# Nanobody design against a DUF2524 domain-containing protein

The site on this DUF2524 domain-containing protein from Bacillaceae is a helical surface where acidic and basic side chains lie among nonpolar ones. A binder has to cover the greasy parts while leaving nearby charges in contact with water or a suitable partner. All structures and binding outcomes here are computed, not measured.

Target sequence: MATHKSMDECLGRCENTLEYAQQQYEESAKQEHYNTDGYTDALMRLEDSFNELTVMKNSANDQQRDELDRMKIRVQDLQHAMVVRRR

Starting nanobody (VHH): EVQLVESGGGLVQPGGSLRLSCAASGRTSSIFEMGWFRQAPGKGRELVASIFSLAGSTYYPDSVEGRFTISRDNAKRMVYLQMNSLRAEDTAVYYCAAEAKRLLSSDADYWGQGTQVTVSS

Modelled complex:
């Protein structure tokens, strides 16, 4: 069973998406005129990651479920910050 | 570096309440998640609450959900844990922890010294 490997790969992809989106979030604060392409792409990738984490929970044990729940919250925390900034 | 100092632990009766405080100092701008762990004698550290730095989203495991509340005061660089409806099984050393890169875990980057909470009749 590749459950542990698929979990690690899922979390790793999510962390990469979070890094990318965090960068877009930080860059949007520095620029006077708005760059919507990267910001919008980052929001879409965060939504995709949230959905992937939700699906992974369906096959997760109790310990894995806890880790997935916490990653979902981290994704939502950044999504919320990005939506509030409206950039 | 980041330094964390806990306070507020003590002895309390079952059903009682305590509020723990964690003062953070140093390069705190890099912290993405802070939280509280507890460790009973002979057991591993258990996450009981965490809060994320950007929007303040929180997490609680089922064992404390509805009883514990994590909050923060960014101006004072403080994180708090309000513990209500305390039970004997909540007896442990409570640690404040912080993470700069990934999810907060027992391998977190920064830890406080711990504060004892004892729930006894």

Numbering is sequential along each chain and follows no antibody scheme. In the starting model, the binder's CDR2 loop gathers around target Asp77, while parts of CDR1, CDR3 and the framework meet target Arg70. Each variant is made from the running best and compared with it, and every change is in the binder.

Variant 1. With phenylalanine in place of Leu54 in CDR2, the nanobody is predicted to bind far more tightly. Leucine touches target Tyr25, Leu78 and Ala81. The ring gives up Ala81, keeps the others and adds target Gln22 and Asp77, with the backbone hydrogen bond to Asp77 intact. A broad aromatic face probably fills this patch more fully. This becomes the running best.

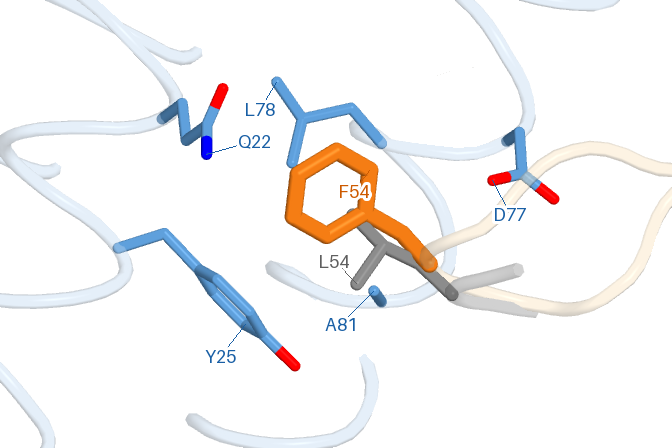
Phenylalanine (orange) in place of Leu54 (gray), with target Gln22, Tyr25, Asp77, Leu78 and Ala81 in blue. Here and below, any dashes link polar atoms that lie close in one sampled model; the description keeps to bonds found in a majority of the models.

Variant 2. Aspartate in place of Phe52 in CDR2 ranks far worse and is dropped. The ring lies against target Ile73, Arg74 and Asp77; with aspartate, no reliable complex is modelled. Losing that nonpolar cover while bringing a negative charge near Asp77 is a plausible cause.

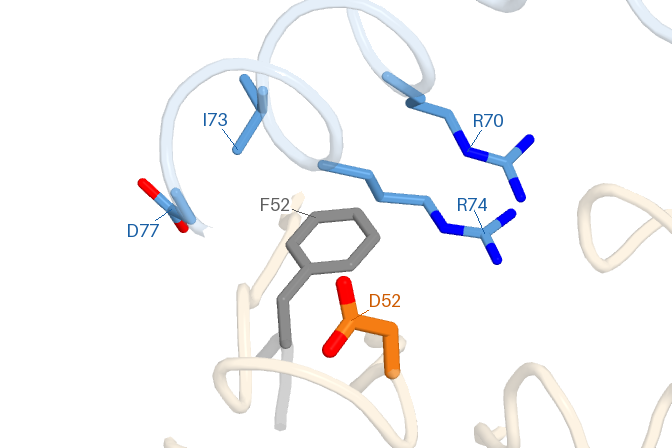
Aspartate in place of Phe52, near target Arg70, Ile73, Arg74 and Asp77.

Variant 3. Glutamine in place of Phe52 is strongly disfavored by the calculation, and Phe52 stays. The binding arrangement is again uncertain. Since glutamine is neutral, charge alone cannot explain both results, which points to the missing ring.

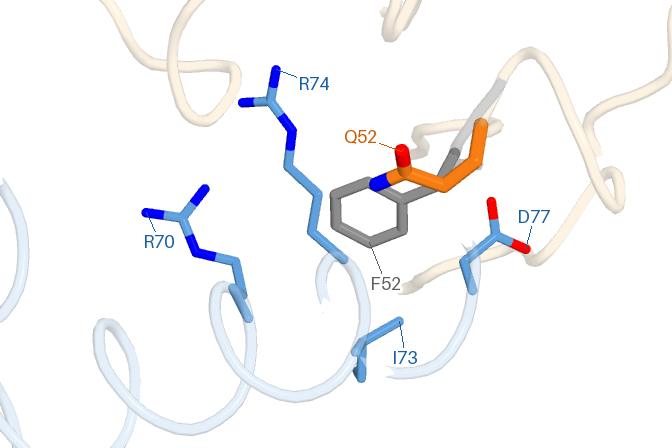
Glutamine in place of Phe52, near target Arg70, Ile73, Arg74 and Asp77.

Variant 4. Threonine in place of Ser53 and aspartate in place of Tyr59, both in CDR2, rank worse and are not kept. Either residue at 53 only grazes target Asp77. Asp59 still touches target Arg70 and Ile73, but trades tyrosine's hydrogen bond to target Asp66 for a salt bridge with Arg70. That may be a poor exchange, though the two changes cannot be separated.

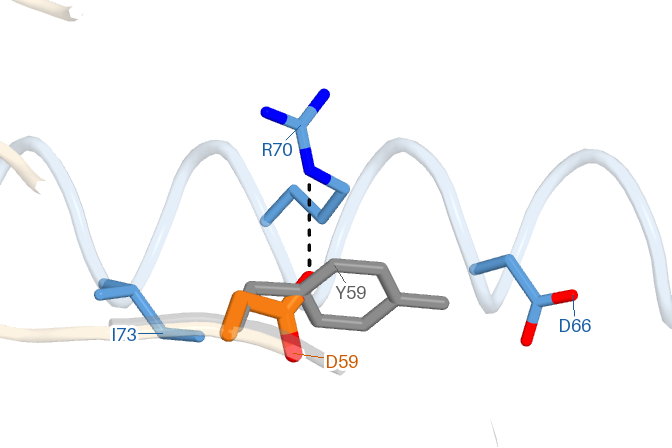
Aspartate in place of Tyr59, with target Asp66, Arg70 and Ile73.

Variant 5. Valine in place of Phe54 is predicted to bind more weakly, so the ring remains. Valine reverts to leucine's contacts with target Tyr25, Leu78 and Ala81 and misses Gln22, while binder Ala55 loses touch with target His80. Nonpolar character alone seems insufficient here.

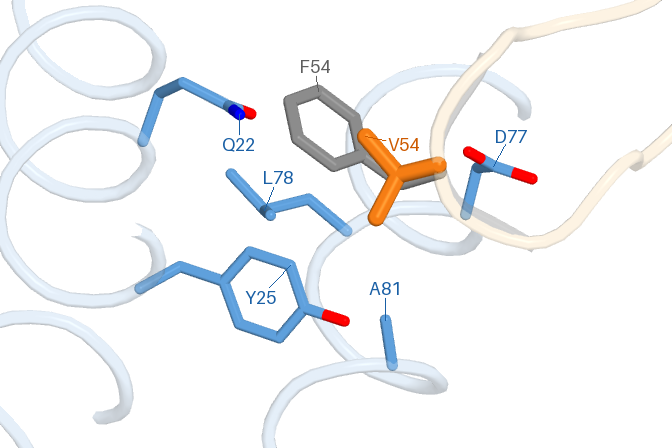
Valine in place of Phe54, among target Gln22, Tyr25, Asp77, Leu78 and Ala81.

Variant 6. The calculation strongly disfavors isoleucine in place of Phe54 combined with tyrosine in place of Leu103 in CDR3, and both are discarded. Phe54's contacts and those of Leu103 with target Arg70 and Met71 give way to an unresolved interface. Removing one ring or crowding in another could be responsible.

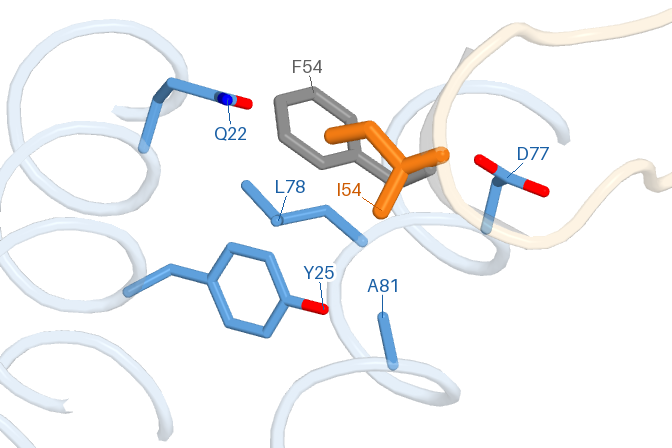
Isoleucine in place of Phe54, among target Gln22, Tyr25, Asp77, Leu78 and Ala81.

Variant 7. Tyrosine in place of Phe32 in CDR1, with aspartate in place of Ser57 in CDR2, ranks worse and is set aside. Tyr32 gains a hydrogen bond to target Gln22 but leaves target Arg74. Asp57 hydrogen-bonds to target His80 and the Asp77 backbone, yet sits close to Asp77's negative charge, where serine offered a neutral partner. Repulsion may outweigh the new bonds, although Tyr32 could also contribute.

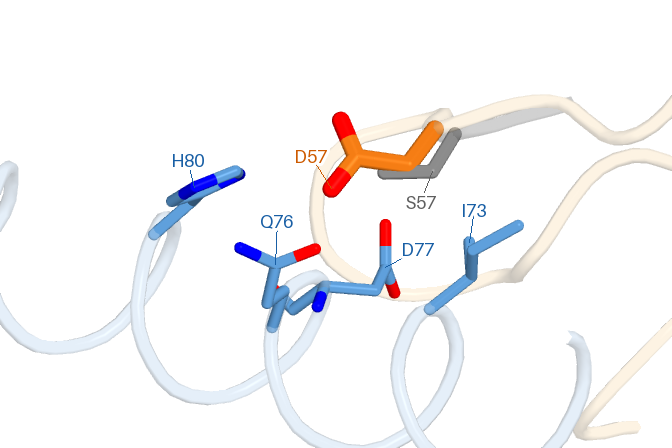
Aspartate in place of Ser57, beside target Ile73, Gln76, Asp77 and His80.

Variant 8. With asparagine in place of Glu33 in CDR1 and isoleucine in place of Phe52, predicted binding is much weaker, and neither is retained. The model cannot place this variant with confidence. Glu33 only brushes target Arg70 in the running best, so losing the ring against target Ile73, Arg74 and Asp77 is the likelier, though unproven, cause.

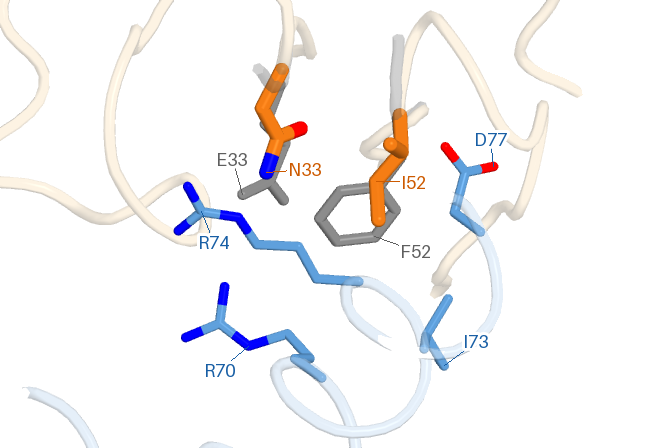
Isoleucine in place of Phe52 and asparagine in place of Glu33, overlaid on the earlier pose beside target Arg70, Ile73, Arg74 and Asp77.

Variant 9. Phenylalanine in place of Ala55 and leucine in place of Ser57, both in CDR2, are favored by the calculation. Phe55 keeps alanine's contacts with target Asp77 and His80 and extends to Ala81. Leu57 gives up serine's side-chain hydrogen bond but reaches target Ile73 and Gln76. Both keep their backbone bonds to Asp77, so the pair plausibly buries more helix surface from the same anchor. Both enter the running best.

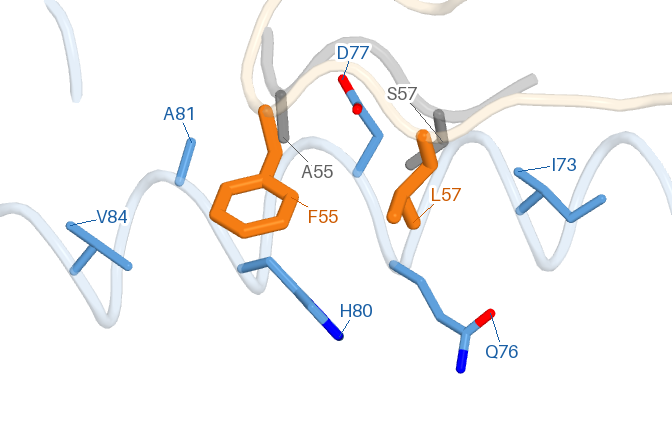
Phenylalanine in place of Ala55 and leucine in place of Ser57, along target Ile73, Gln76, Asp77, His80 and Ala81.

Variant 10. Tyrosine in place of Phe32 plus tryptophan in place of Leu57 ranks much worse, leaving the running best unchanged. Tyr32 adds a hydrogen bond to target Gln22 and this time keeps Arg74. Trp57 swaps leucine's packing against target Asp77 for His80, and binder Phe55 loses target Ala81. The bulky indole may displace its neighbor, but Tyr32 could share the cost.

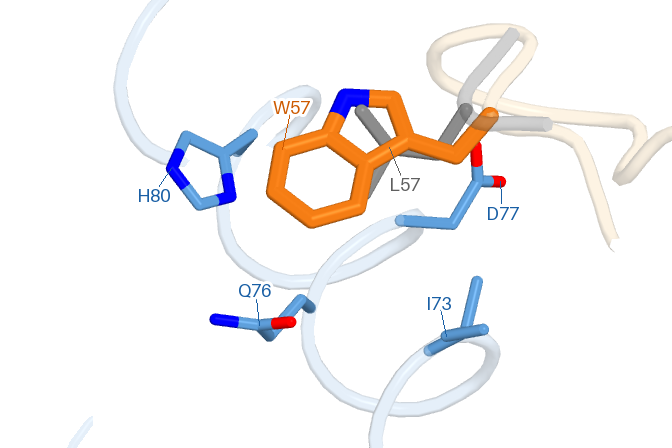
Tryptophan in place of Leu57, beside target Ile73, Gln76, Asp77 and His80.

Variant 11. Isoleucine in place of Leu103 and arginine in place of Leu104, both in CDR3, are predicted to tighten binding and are carried forward. Ile103 keeps target Arg70 and Met71 but loses Arg74, and Arg104 preserves the backbone hydrogen bond to Arg70. Elsewhere, binder Leu47 and Phe52 gain contact with Arg70, and binder Glu99 forms a salt bridge to it. The benefit may come from this closer enclosure of Arg70 and cannot be assigned to either change alone.

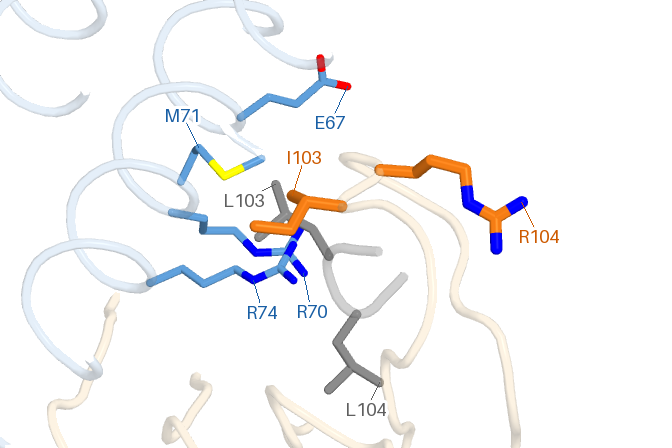
Isoleucine in place of Leu103 and arginine in place of Leu104, near target Glu67, Arg70, Met71 and Arg74.

Variant 12. Valine in place of Phe52, together with aspartate in place of Arg102 in CDR3, ranks far worse and is rejected. No dependable complex emerges. The pair removes the ring spanning target Arg70, Ile73, Arg74 and Asp77 and puts an acid where arginine formed a salt bridge with target Glu15. Either could be costly.

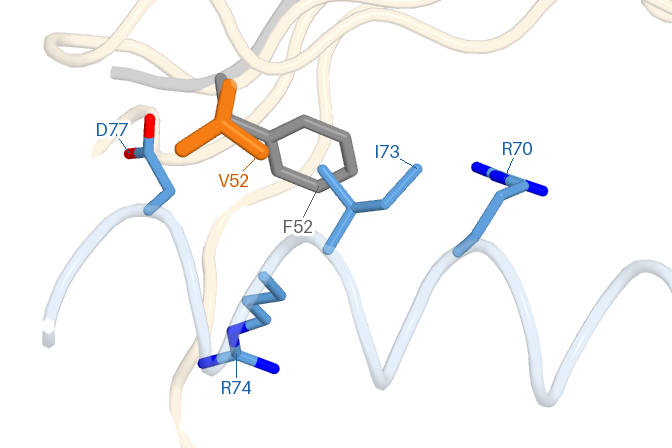
Valine in place of Phe52, overlaid on the earlier pose beside target Arg70, Ile73, Arg74 and Asp77.

Variant 13. Tyrosine in place of Arg102 is predicted to bind far more weakly, so Arg102 stays. Tyrosine touches target Glu15, Met71 and Arg74 but cannot form the salt bridge. Although binder Arg104 gains one with target Asp8, binder Phe52 and Ile103 lose target Arg70, and binder Tyr59 loses its bond to target Asp66. The charge pair with Glu15 appears to help hold the wider interface in register.

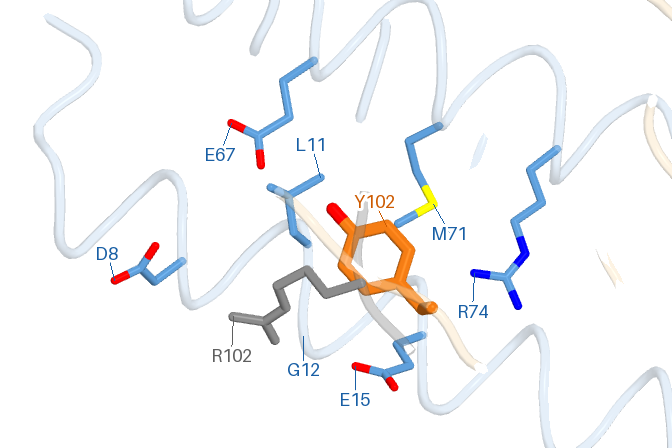
Tyrosine in place of Arg102, with target Asp8, Glu15, Met71 and Arg74.

Variant 14. Serine in place of Leu57, restoring the original residue, is disfavored and is not adopted. The side-chain hydrogen bond to target Asp77 returns, but contacts with target Ile73 and Gln76 disappear, as does that of binder Ser105 with target Glu67. This isolates a predicted benefit of leucine, probably from covering more of the helix.

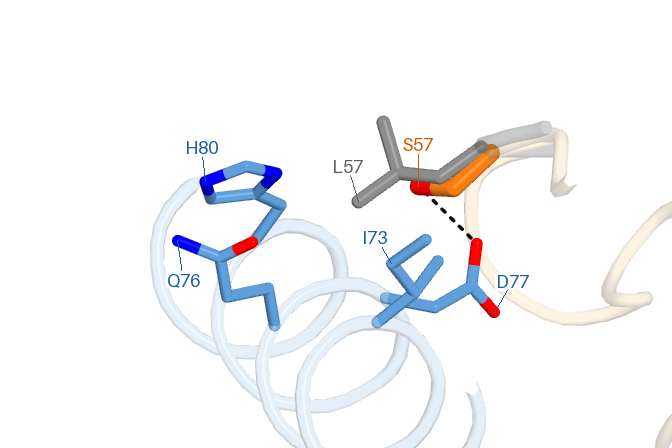
Serine in place of Leu57, beside target Ile73, Gln76, Asp77 and His80.

Variant 15. Glutamate in place of Phe54 with proline in place of Phe55 ranks far worse, and both rings are kept. Their contacts, from target Tyr25 across to His80, are replaced by no trustworthy arrangement. Glutamate would bring charge to a largely nonpolar patch beside target Asp77, and proline lacks the backbone NH to donate to that residue. Both may matter.

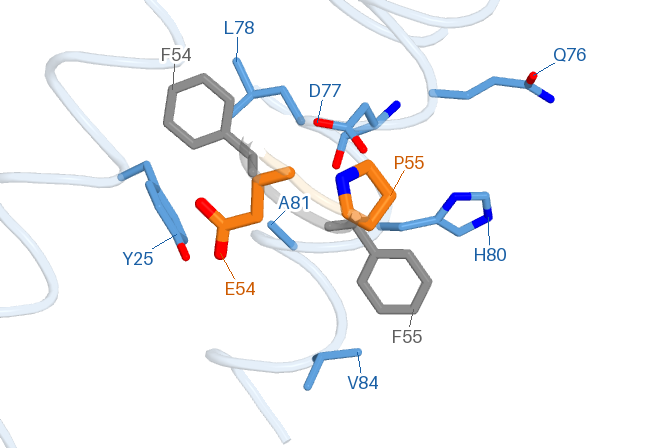
Glutamate in place of Phe54 and proline in place of Phe55, overlaid on the earlier pose near target Tyr25, Asp77, Leu78, His80 and Ala81.

Variant 16. Isoleucine in place of Leu57 is predicted to bind more weakly and is dropped. It touches the same target residues, Ile73, Gln76 and Asp77, so local contacts do not explain the result. Binder Ser29 and Phe32 gain contact with target Gln22, while binder Leu47 and Phe52 lose target Arg70 and binder Tyr59 loses its bond to target Asp66. Branching nearer the backbone may tilt the nanobody.

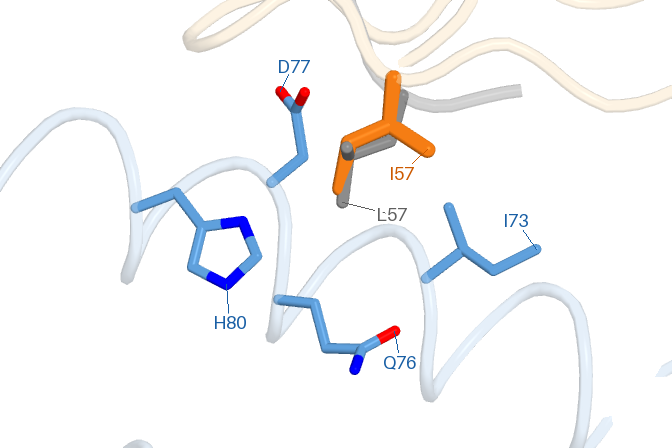
Isoleucine in place of Leu57, beside target Ile73, Gln76, Asp77 and His80.

The best design overall is variant 11, which carries Phe54, Phe55, Leu57, Ile103 and Arg104. It ranks far better than the starting nanobody, and its interface is modelled with confidence.

Final sequence: EVQLVESGGGLVQPGGSLRLSCAASGRTSSIFEMGWFRQAPGKGRELVASIFSFFGLTYYPDSVEGRFTISRDNAKRMVYLQMNSLRAEDTAVYYCAAEAKRIRSSDADYWGQGTQVTVSS

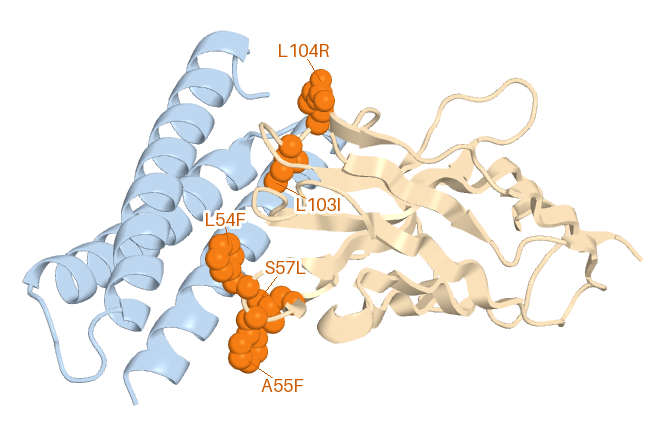
The final complex, with the target in pale blue, the binder in pale orange and side chains that differ from the start as orange spheres.

For this target, the predictions favor a CDR2 loop whose backbone at binder positions 54 to 57 hydrogen-bonds to target Asp77, surrounded by well-fitted nonpolar side chains. They favor phenylalanine at 52 over target Ile73 and Arg74, phenylalanine at 54 against target Tyr25 and Leu78, and leucine specifically at 57. Phe55 suits target His80 and Ala81, although it is never tested alone.

The favored design also encloses target Arg70 with binder Glu33, Glu99, Leu47, Tyr59 and Ile103, the last introduced together with Arg104. It keeps a positive charge at binder position 102 for target Glu15. The calculations argue against replacing the rings at 52 or 54 with smaller or polar residues, adding acids near target Asp77, or accepting new peripheral contacts at the expense of those around target Arg70 and Asp66.